# Reading an Interface One Mutation at a Time: A Minibinder on UPF0102 Protein BRLA_c033240

The target is UPF0102 protein BRLA_c033240 from Brevibacillus, possibly one domain of it.

Target sequence: MTDRRRLIGQIGESRACDYLESLGYSIIGRNVRLSQGEIDIIAMEQRTVVFVEVRSRIGKKGVTPRYGSPVESITPRKQQKLRQLALAYLQNHTQSYDSFRIDAIAVWIPPDLSLSGEGLEHYKCI

The starting design is a 75-residue minibinder that meets the target through two helices.

Starting design: MKLSKAARRQLEVYENHFPIVGRKAPRLFRRIRNGDLPSAEEALRRLRDLEEDIESAYLILKAARQIVEEARRRE

Folding the sequences together gives this model.
């Protein structure tokens, strides 16, 4: 992975965090590494632990190749992996919660990496 | 100067990435100078990657300036 691709991903993750906080979520973890993988964002919406997969791309929302529902754009193998990571995290933390879910956020970032002009889509319960 | 939470978070991303270029460039130049790469093609590939990283560093510096300019206007 090039450093530019890593930078783009981290810019997108930062935007996703800002978006979630604007909706009242609390960010409780970022880039959480576990033995079998990494979770991009862990957040709390009230008593629900929300595990968020972030997808960042250079481009514009609505012009970049179609994204269907989160289920259509994320393979069953990836969904199972995310669920396994979520369960592993929850087993090793004492966070009080009623439920958990897995979301996806797509972020489009301008080619000049500017802070304006990006788009974002939030897909709940993938 | 007062920055929004979003601006502070974005600057943290830039802060964490900028030193990578500073370490990567002199290490690459030394490896080329010492002949420690398997081919000229590999050296050229790494030089192109570094050029891309420098371009990205320039772009986030411009974005950082815009953040500061916006904060100054709000004072």
């Amino acid at each position: 992975m090039t450093d530019r691709r890593r930078l783009i991903g981290q810019i997108g993750e930062s935007r996703a965090c800002d978006y979630l906080e604007s909706l009242g979520y609390s960010i409780i973890g970022r880039n959480v590494r576990l033995s079998q993988g990494e979770i991009d964002i862990i957040a709390m919406e009230q008593r629900t632990v929300v595990f968020v997969e972030v997808r960042s791309r250079i481009g514009k929302k609505g012009v970049t190749p179609r994204y269907g529902s989160p289920v259509e754009s994320i393979t069953p193998r990836k969904q199972q992996k995310l669920r396994q990571l979520a369960l592993a995290y929850l087993q090793n933390h004492t966070q009080s919660y009623d439920s958990f879910r897995i979301d996806a956020i797509a972020v489009w970032i301008p080619p000049d990496l500017s802070l304006s002009g990006e788009g974002l889509e939030h897909y709940k319960c993938i | 100067m007062k920055l929004s939470k979003a601006a502070r978070r974005q600057l943290e991303v830039y802060e964490n990435h900028f030193p990578i270029v500073g370490r990567k460039a002199p290490r690459l130049f030394r490896r080329i100078r010492n002949g420690d790469l398997p081919s000229a093609e590999e050296a050229l590939r790494r030089l192109r990657d570094l050029e891309e990283d420098i371009e990205s560093a320039y772009l986030i510096l411009k974005a950082a300036r815009q953040i500061v300019e916006e904060a100054r206007r709000r004072e």

Every structure here is a model, and every effect on binding is a computed estimate, not a laboratory measurement.

The binder's first helix lies along a charged and greasy stretch of the target. Its Lys5 and Arg9 form salt bridges with target Glu21, and Arg9 also pairs with target Asp18. Further along, Gln10 hydrogen-bonds to target Ser14, Val13 and His17 pack nearby, and Lys24 pairs with target Asp3. On the second helix, Glu52 forms a salt bridge with target Arg4, Ser56 hydrogen-bonds to that same arginine, Leu59 rests on target Asp112 and Leu113, Ile60 on target Leu7, and Ile67 on target Leu115.

Each trial changes the best design so far. A change that is predicted to improve it is kept; otherwise the next trial returns to the same design.

## p.Asn16Asp

Asn16 sits mid-way along the binder's first helix, with no steady target contact. What does a negative charge do there?

The mutation is predicted to diminish binding, so the starting design stays in place. The model finds no reliable placement for Asp16 against the target, and the contacts do not explain the loss.

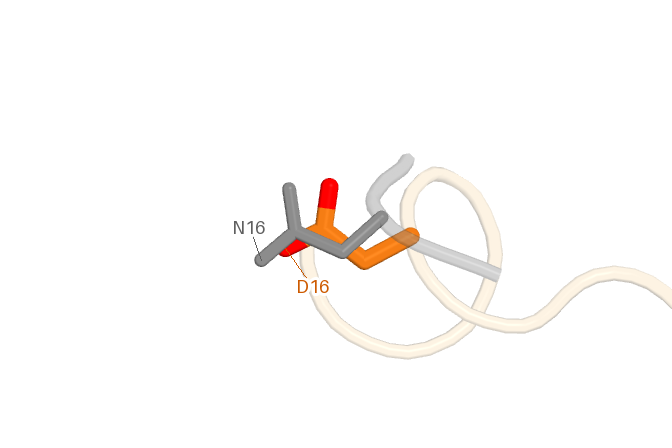
Close-up of p.Asn16Asp, old side chain gray and new one orange; no target residue (blue elsewhere) is close enough to be drawn. Here and below, any dashes link polar atoms that lie close in one sampled model; the text goes by what most predictions agree on, which may be fewer bonds.

## p.Glu75Gln

Glu75 is the binder's last residue, in a loop. Does it matter if its charge is removed while its size is nearly kept?

The mutation is predicted to be tolerated, with binding about the same, and it is not carried forward. Neither Glu75 nor Gln75 holds a steady target contact, which probably explains why so little changes.

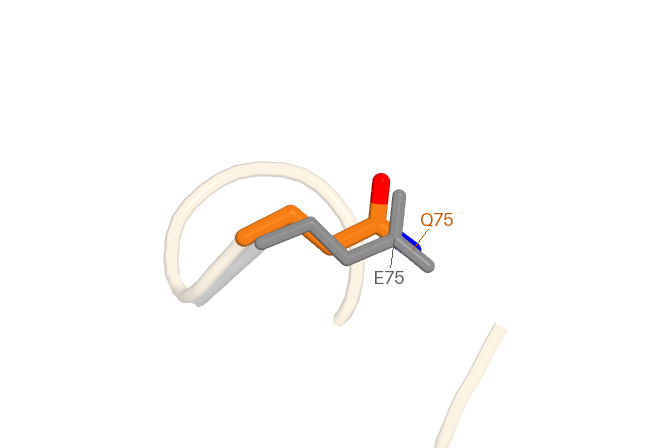
Close-up of p.Glu75Gln, with no target residue close enough to be drawn.

## p.Glu52Ile

On the second helix, Glu52 faces the target's Arg4. Can a greasy side chain stand in for a charged one?

Binding is expected to stay about level, and the best design so far keeps Glu52. The glutamate packs on target Arg4 and forms a salt bridge with it; Ile52 gives up that charge pairing but packs on both Thr2 and Arg4 of the target. The added packing may offset the lost attraction.

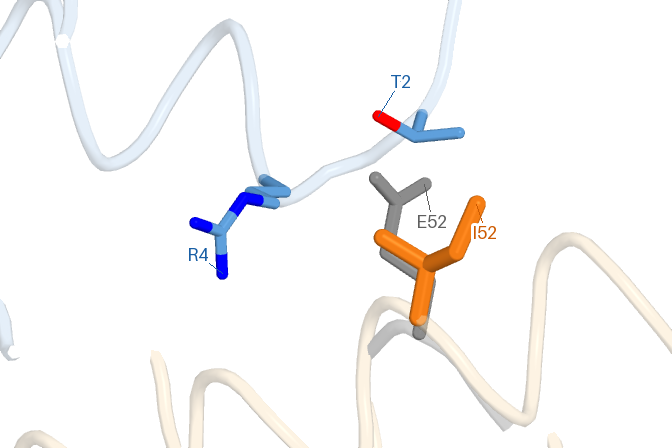
Close-up of p.Glu52Ile, with target Thr2 and Arg4.

## p.Arg9Tyr + p.Leu59Ile

Here one mutation falls on each helix: Arg9 becomes an uncharged aromatic residue, and Leu59 becomes a similarly greasy one. How does the interface take the pair?

Together they are predicted to be highly damaging, and neither is kept. Arg9 had packed on target Ser14 and Cys17 and formed salt bridges with target Asp18 and Glu21, despite lying near the like-charged Arg30. Leu59 had packed on target Asp112 and Leu113. Neither replacement settles into a reliable position. Tyrosine cannot supply arginine's positive charge, a likely part of the problem, but the trial does not separate the two mutations.

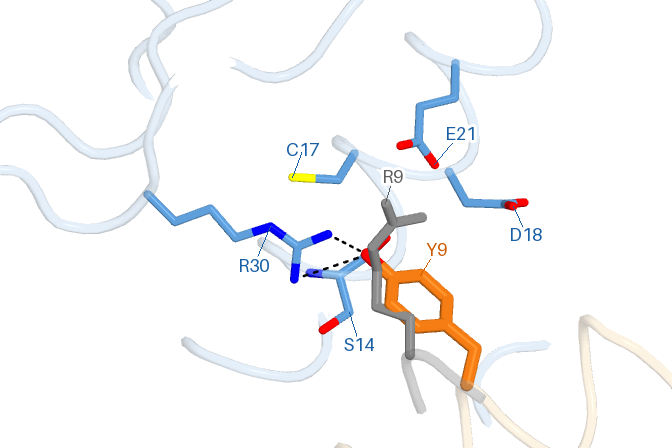
Close-up of p.Arg9Tyr, with target Ser14, Cys17, Asp18, Glu21 and Arg30.

## p.Ala6Pro + p.Ile20Val

Both positions are on the first helix, Ala6 near its beginning and Ile20 further along. What comes of a proline at one and a slightly smaller greasy residue at the other?

The pair is predicted to boost binding, and both mutations are carried forward. Ala6 only grazed target Asp18, whereas Pro6 packs against it. Ile20 had light contact with target Asp3 and Arg6; Val20 keeps only a light touch on Asp3. The fuller contact at position 6 may contribute, though the credit cannot be divided.

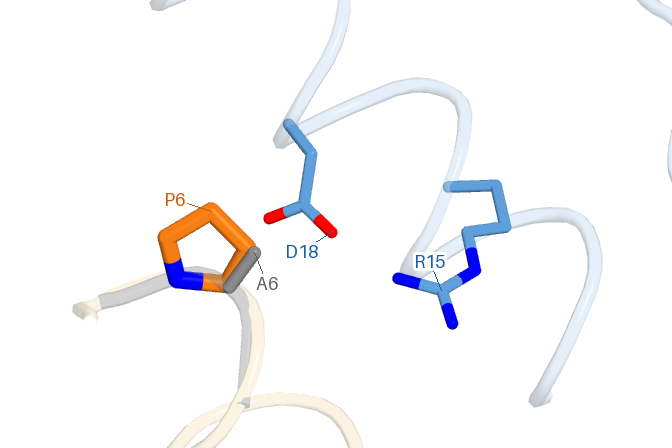
Close-up of p.Ala6Pro, with target Arg15 and Asp18.

## p.Val13His + p.Asp53Trp

Val13 packs on target Gln10 from the first helix, while Asp53 lies beside target Asp3 and Arg4 on the second. Would larger, ring-bearing side chains serve here?

This combination is expected to hurt binding severely, so the best design so far is unchanged. Asp53 had packed on target Asp3, in spite of the like charge, and hydrogen-bonded to the backbone of target Arg4. Neither new side chain finds a dependable pose. Bulk may be hard to fit here, but which mutation does more harm remains open.

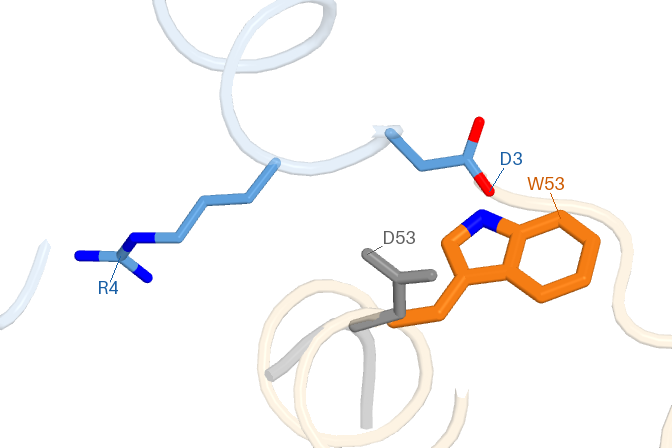
Close-up of p.Asp53Trp laid onto the earlier design's pose, with target Asp3 and Arg4.

## p.Lys24Leu + p.Leu59Arg

This pair removes a positive charge from the first helix and adds one to the second. Is the exchange an even one?

It is predicted to diminish binding, and both positions revert. Lys24 loses its salt bridge with target Asp3, and Leu24 makes no steady contact. Arg59 still packs on target Asp112 and Leu113 but now sits near the like-charged Arg4. New contacts from Val13, His17 and Val20 do not rescue the design. Unfavorable charge placement is a plausible cause, with the two contributions unresolved.

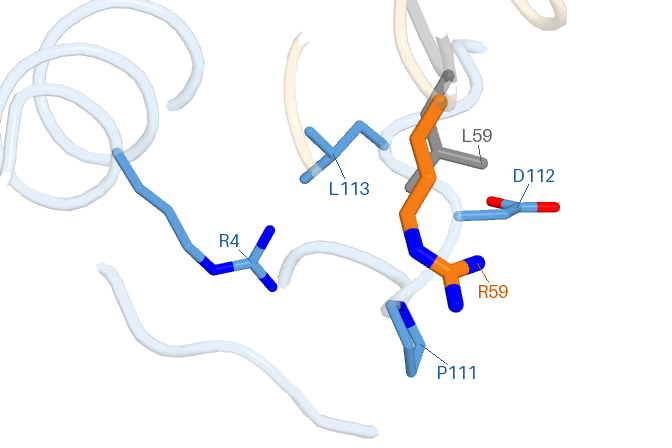
Close-up of p.Leu59Arg, with target Arg4, Pro111, Asp112 and Leu113.

## p.Gln10Met

Gln10, on the first helix, hydrogen-bonds to target Ser14. What if that polar side chain becomes a greasy one of similar length?

The mutation is predicted to be advantageous, and Met10 joins the best design so far. The hydrogen bond disappears, but Met10 packs on target Ile11, Ser14 and Leu115. Two of those three are greasy, so methionine probably suits the surroundings better.

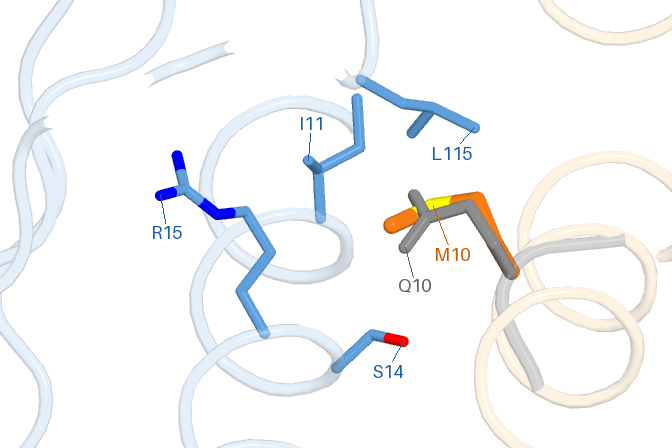
Close-up of p.Gln10Met, with target Ile11, Ser14, Arg15 and Leu115.

## p.Met10Asp + p.Leu59Ala

Now Met10 becomes a short acid, and Leu59 on the second helix is trimmed to alanine. Can new polar contacts pay for less greasy surface?

The pair is predicted to be strongly damaging and is dropped. Asp10 hydrogen-bonds to target Ser14 and forms a salt bridge with target Arg15, but it lies near the like-charged Asp18 and loses the packing on Ile11 and Leu115. Ala59 keeps Leu113 but not Asp112. Lost packing at both sites may outweigh the polar gains, although neither mutation is tested alone here.

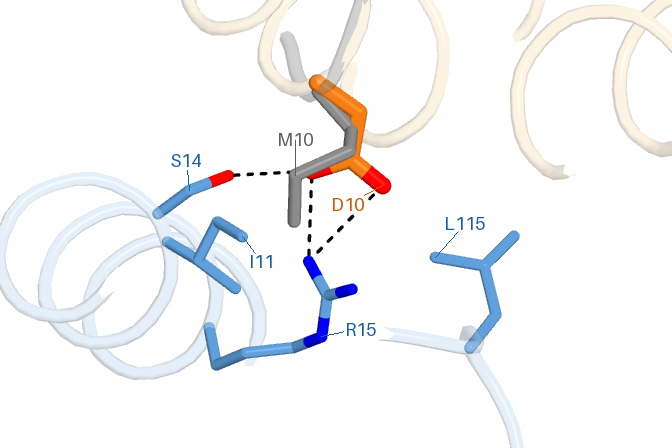
Close-up of p.Met10Asp, with target Ile11, Ser14, Arg15 and Leu115.

## p.Ser56Gln

Ser56 is a small residue on the second helix, hydrogen-bonded to target Arg4. Does a longer polar side chain do the same job?

This mutation is expected to hurt binding badly, and Ser56 stays. Gln56 packs on target Leu7 instead, without the bond to Arg4. Met10 also loses its packing on target Leu115, and Glu52 its packing on Arg4. The extra size may disturb the neighboring fit.

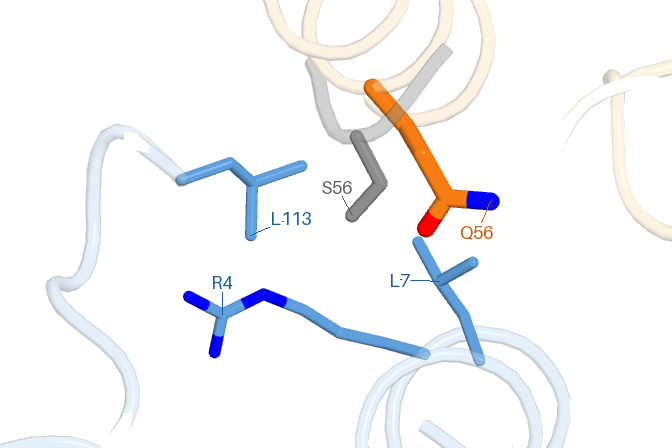
Close-up of p.Ser56Gln, with target Arg4, Leu7 and Leu113.

## p.Tyr14Asp

Tyr14, on the first helix, lightly touches target Leu113 and Leu115. What follows if the aromatic ring gives way to a small acid?

Binding is predicted to diminish sharply, so the tyrosine remains. The model cannot place Asp14 reliably. A charged side chain is probably a poor match for this greasy neighborhood, even though the original contact was slight.

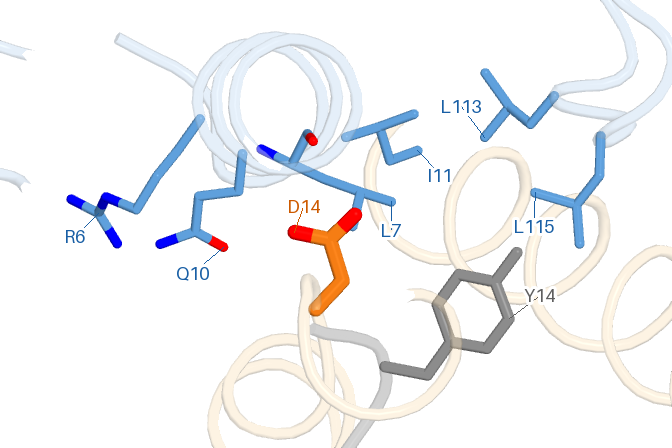
Close-up of p.Tyr14Asp laid onto the earlier design's pose, with target Arg6, Leu7, Gln10, Ile11, Leu113 and Leu115.

## p.Pro6Asn

Pro6 packs on target Asp18 near the start of the first helix. Is a polar side chain equally at home?

The mutation is predicted to be damaging, and Pro6 is retained. Asn6 still packs on Asp18, so the local contact does not explain the result. Elsewhere, His17 gives up packing on target Asp3 and Leu7 while gaining it on Gln10, a shift that may play a part.

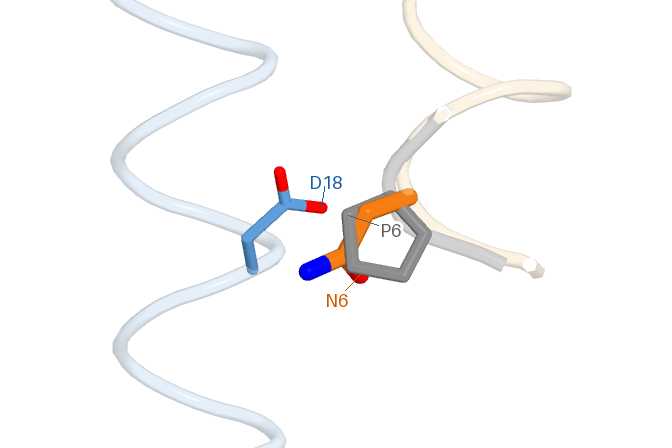
Close-up of p.Pro6Asn, with target Asp18.

## p.Lys5Gly + p.Ile60Leu

Lys5 opens the first helix's contacts with a salt bridge to target Glu21; Ile60 packs on target Leu7 from the second helix. What happens when the first loses its side chain and the second changes shape?

The two together are predicted to be severely damaging, and neither is adopted. Gly5 has no steady contact, while Leu60 keeps Leu7 and adds Leu113. The missing charge pair is the likelier culprit, though the pairing leaves this unproven.

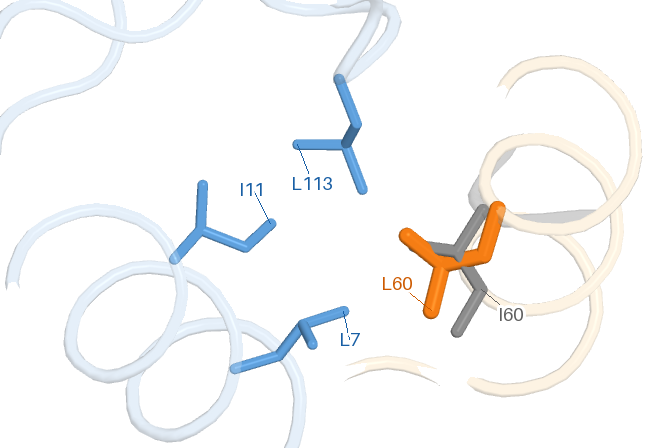
Close-up of p.Ile60Leu, with target Leu7, Ile11 and Leu113.

## p.Met10Glu

Position 10 comes up again, this time alone and with a longer acid. Does the extra reach make a negative charge useful?

The mutation is expected to hurt binding, and Met10 stays. Glu10 forms a salt bridge with target Arg15 and keeps its packing on Leu115, but no longer packs on Ile11 or Ser14. The new charge pair seems not to repay the lost packing.

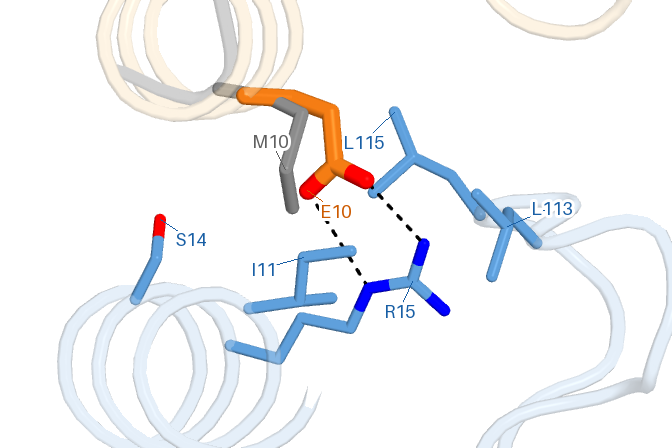
Close-up of p.Met10Glu, with target Ile11, Ser14, Arg15, Leu113 and Leu115.

## p.Glu52Asp + p.Ser56Lys

Both mutations are on the second helix, near target Arg4: one shortens an acid, the other puts a long, positively charged side chain in place of serine. How does Arg4 fare between them?

The pair is predicted to be very damaging and is set aside. Asp52 makes no steady contact, so the salt bridge with Arg4 is gone, along with packing on Thr2. Lys56 packs on target Leu7 rather than hydrogen-bonding to Arg4. Losing both partners of Arg4 may be costly, but the shares are unknown.

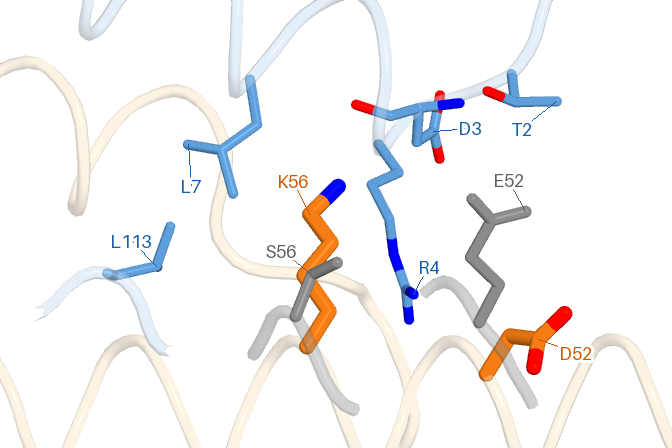
Close-up of p.Ser56Lys and p.Glu52Asp, with target Thr2, Asp3, Arg4, Leu7 and Leu113.

## p.Val20His + p.Asp53Tyr

Val20 and Asp53, on different helices, both pack on target Asp3. Can two ring-bearing side chains hold the same spot?

They are predicted to diminish binding greatly, and the best design so far stands. His20 has no steady contact. Tyr53 packs on and hydrogen-bonds to Asp3, yet the bond to the backbone of target Arg4 is lost. That loss may matter, but the trial cannot isolate it.

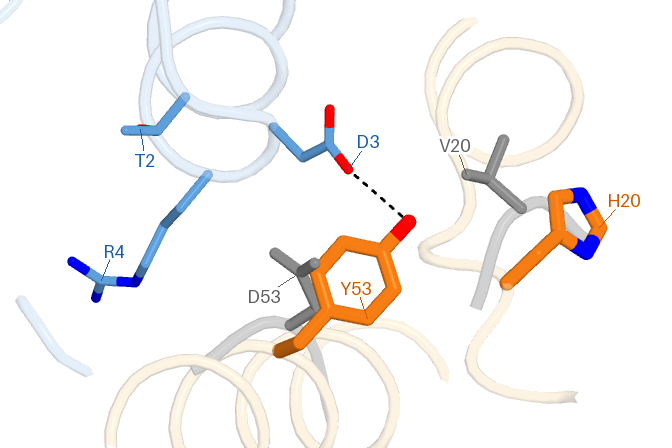
Close-up of p.Asp53Tyr and p.Val20His, with target Thr2, Asp3 and Arg4.

## p.Ile67Met

Ile67 packs on target Leu115 near the far end of the second helix. Does a longer, unbranched greasy side chain change anything?

The mutation is predicted to boost binding, and Met67 is carried forward. It packs on Leu115 just as isoleucine did, while the binder's Tyr14 gains packing on target Ile11. Methionine's flexibility may ease the fit, though the contacts offer only a thin explanation.

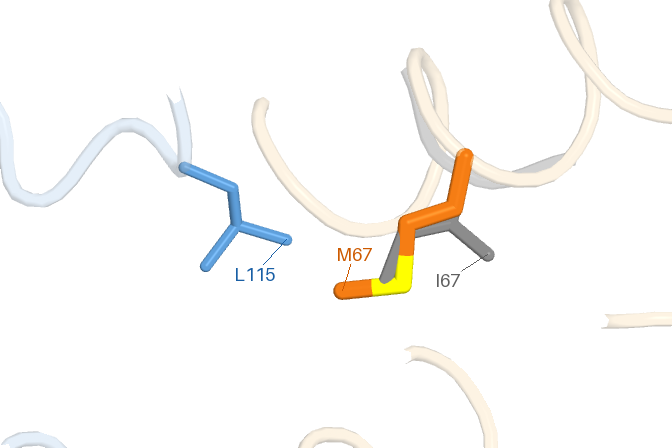
Close-up of p.Ile67Met, with target Leu115.

## p.Pro6Tyr

Pro6 is tested once more, now with a large aromatic side chain. Does greater reach bring greater benefit?

The mutation is predicted to be severely damaging, and proline is kept. Tyr6 packs on target Arg15, Asp18 and Leu115 and hydrogen-bonds to target Glu118, while Val13 loses its packing on Ile11. More contacts accompany a worse prediction, so the contact pattern does not account for it; the added bulk may be a strain.

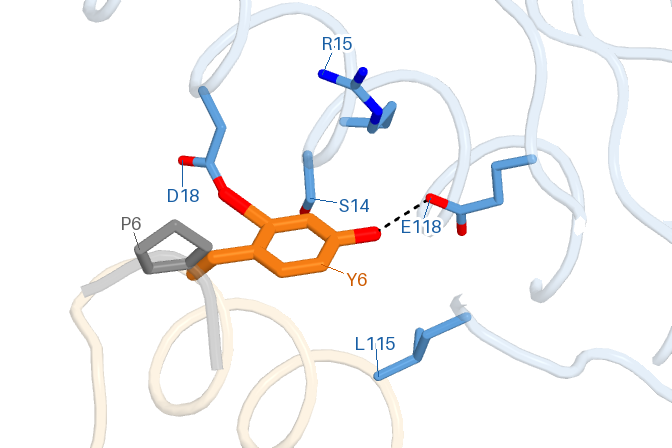
Close-up of p.Pro6Tyr, with target Ser14, Arg15, Asp18, Leu115 and Glu118.

## p.Asn16Asp + p.Pro19Arg

Asp16 returns to the first helix in a changed background, accompanied by a positive charge at position 19. Does the setting alter its effect?

Together the mutations are predicted to be advantageous, and both are kept. Asp16 now forms a salt bridge with target Arg6, where Asn16 barely made contact. Arg19 has no steady target contact, as was true of Pro19. Lys24 regains its salt bridge with target Asp3, while Val13 and Tyr14 lose packing on Ile11. The opposite charges at Asp16 and Arg6 offer a plausible reason, but Arg19's share is unknown.

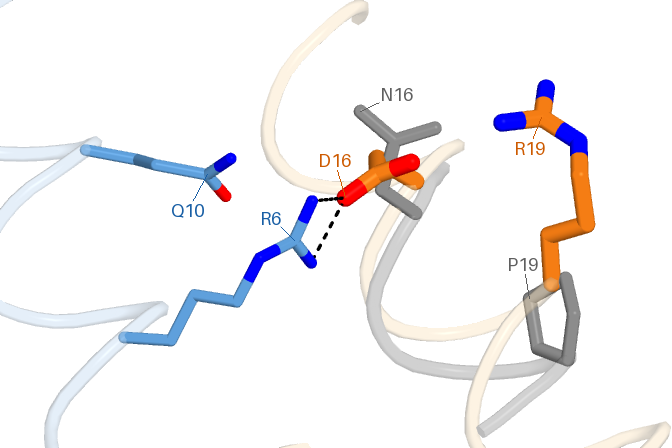
Close-up of p.Asn16Asp and p.Pro19Arg, with target Arg6 and Gln10.

## The design that results

This last design is the best overall, and its binding is predicted to be far better than the starting design's. It carries p.Ala6Pro, p.Gln10Met, p.Asn16Asp, p.Pro19Arg, p.Ile20Val and p.Ile67Met.

Final design: MKLSKPARRMLEVYEDHFRVVGRKAPRLFRRIRNGDLPSAEEALRRLRDLEEDIESAYLILKAARQMVEEARRRE

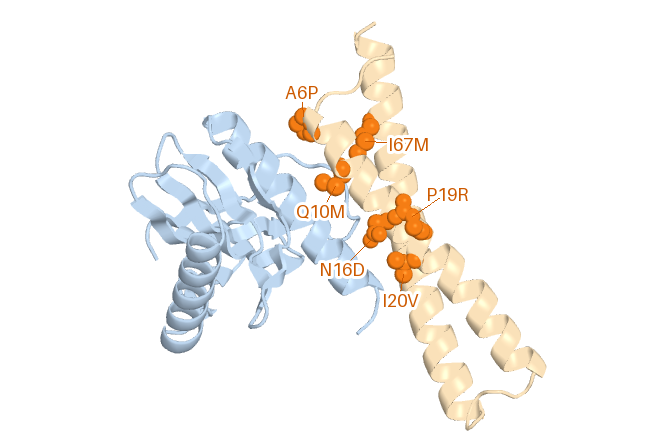
The whole final complex, target pale blue and binder pale orange, with side chains that differ from the start as orange spheres.

## What this target wants from a binder

The predictions favor positive charges opposite the target's acids: Lys5 near Glu21, Arg9 near Asp18 and Glu21, and Lys24 near Asp3. Mutations removing these charges all score poorly in the predictions, but always alongside a second mutation, so their individual worth is uncertain.

Facing target Arg4 and Arg6, acids look useful but depend on context. Asp16 is unfavorable alone in the starting design and favorable later, with Arg19 present. Glu52 pairs with Arg4, yet isoleucine is tolerated there. Ser56 is best left small and polar: glutamine is predicted to be damaging by itself, and lysine as part of a pair. Asp53 also appears worth keeping, since tryptophan and tyrosine both accompany large predicted losses, again in pairs.

Around target Ile11, Leu113 and Leu115, the predictions favor greasy side chains. Methionine at position 10 is preferred over glutamine and glutamate, and methionine at 67 over isoleucine. Tyr14 should not become aspartate. Leu59 is a sensible choice to keep, although its replacements were never tested alone. At position 6, proline is favored over asparagine and tyrosine.

The broader caution is against trading well-placed packing for a new polar contact, or adding bulk merely to touch more of the target. In these predictions, how a side chain suits its surroundings matters more than how many contacts it makes.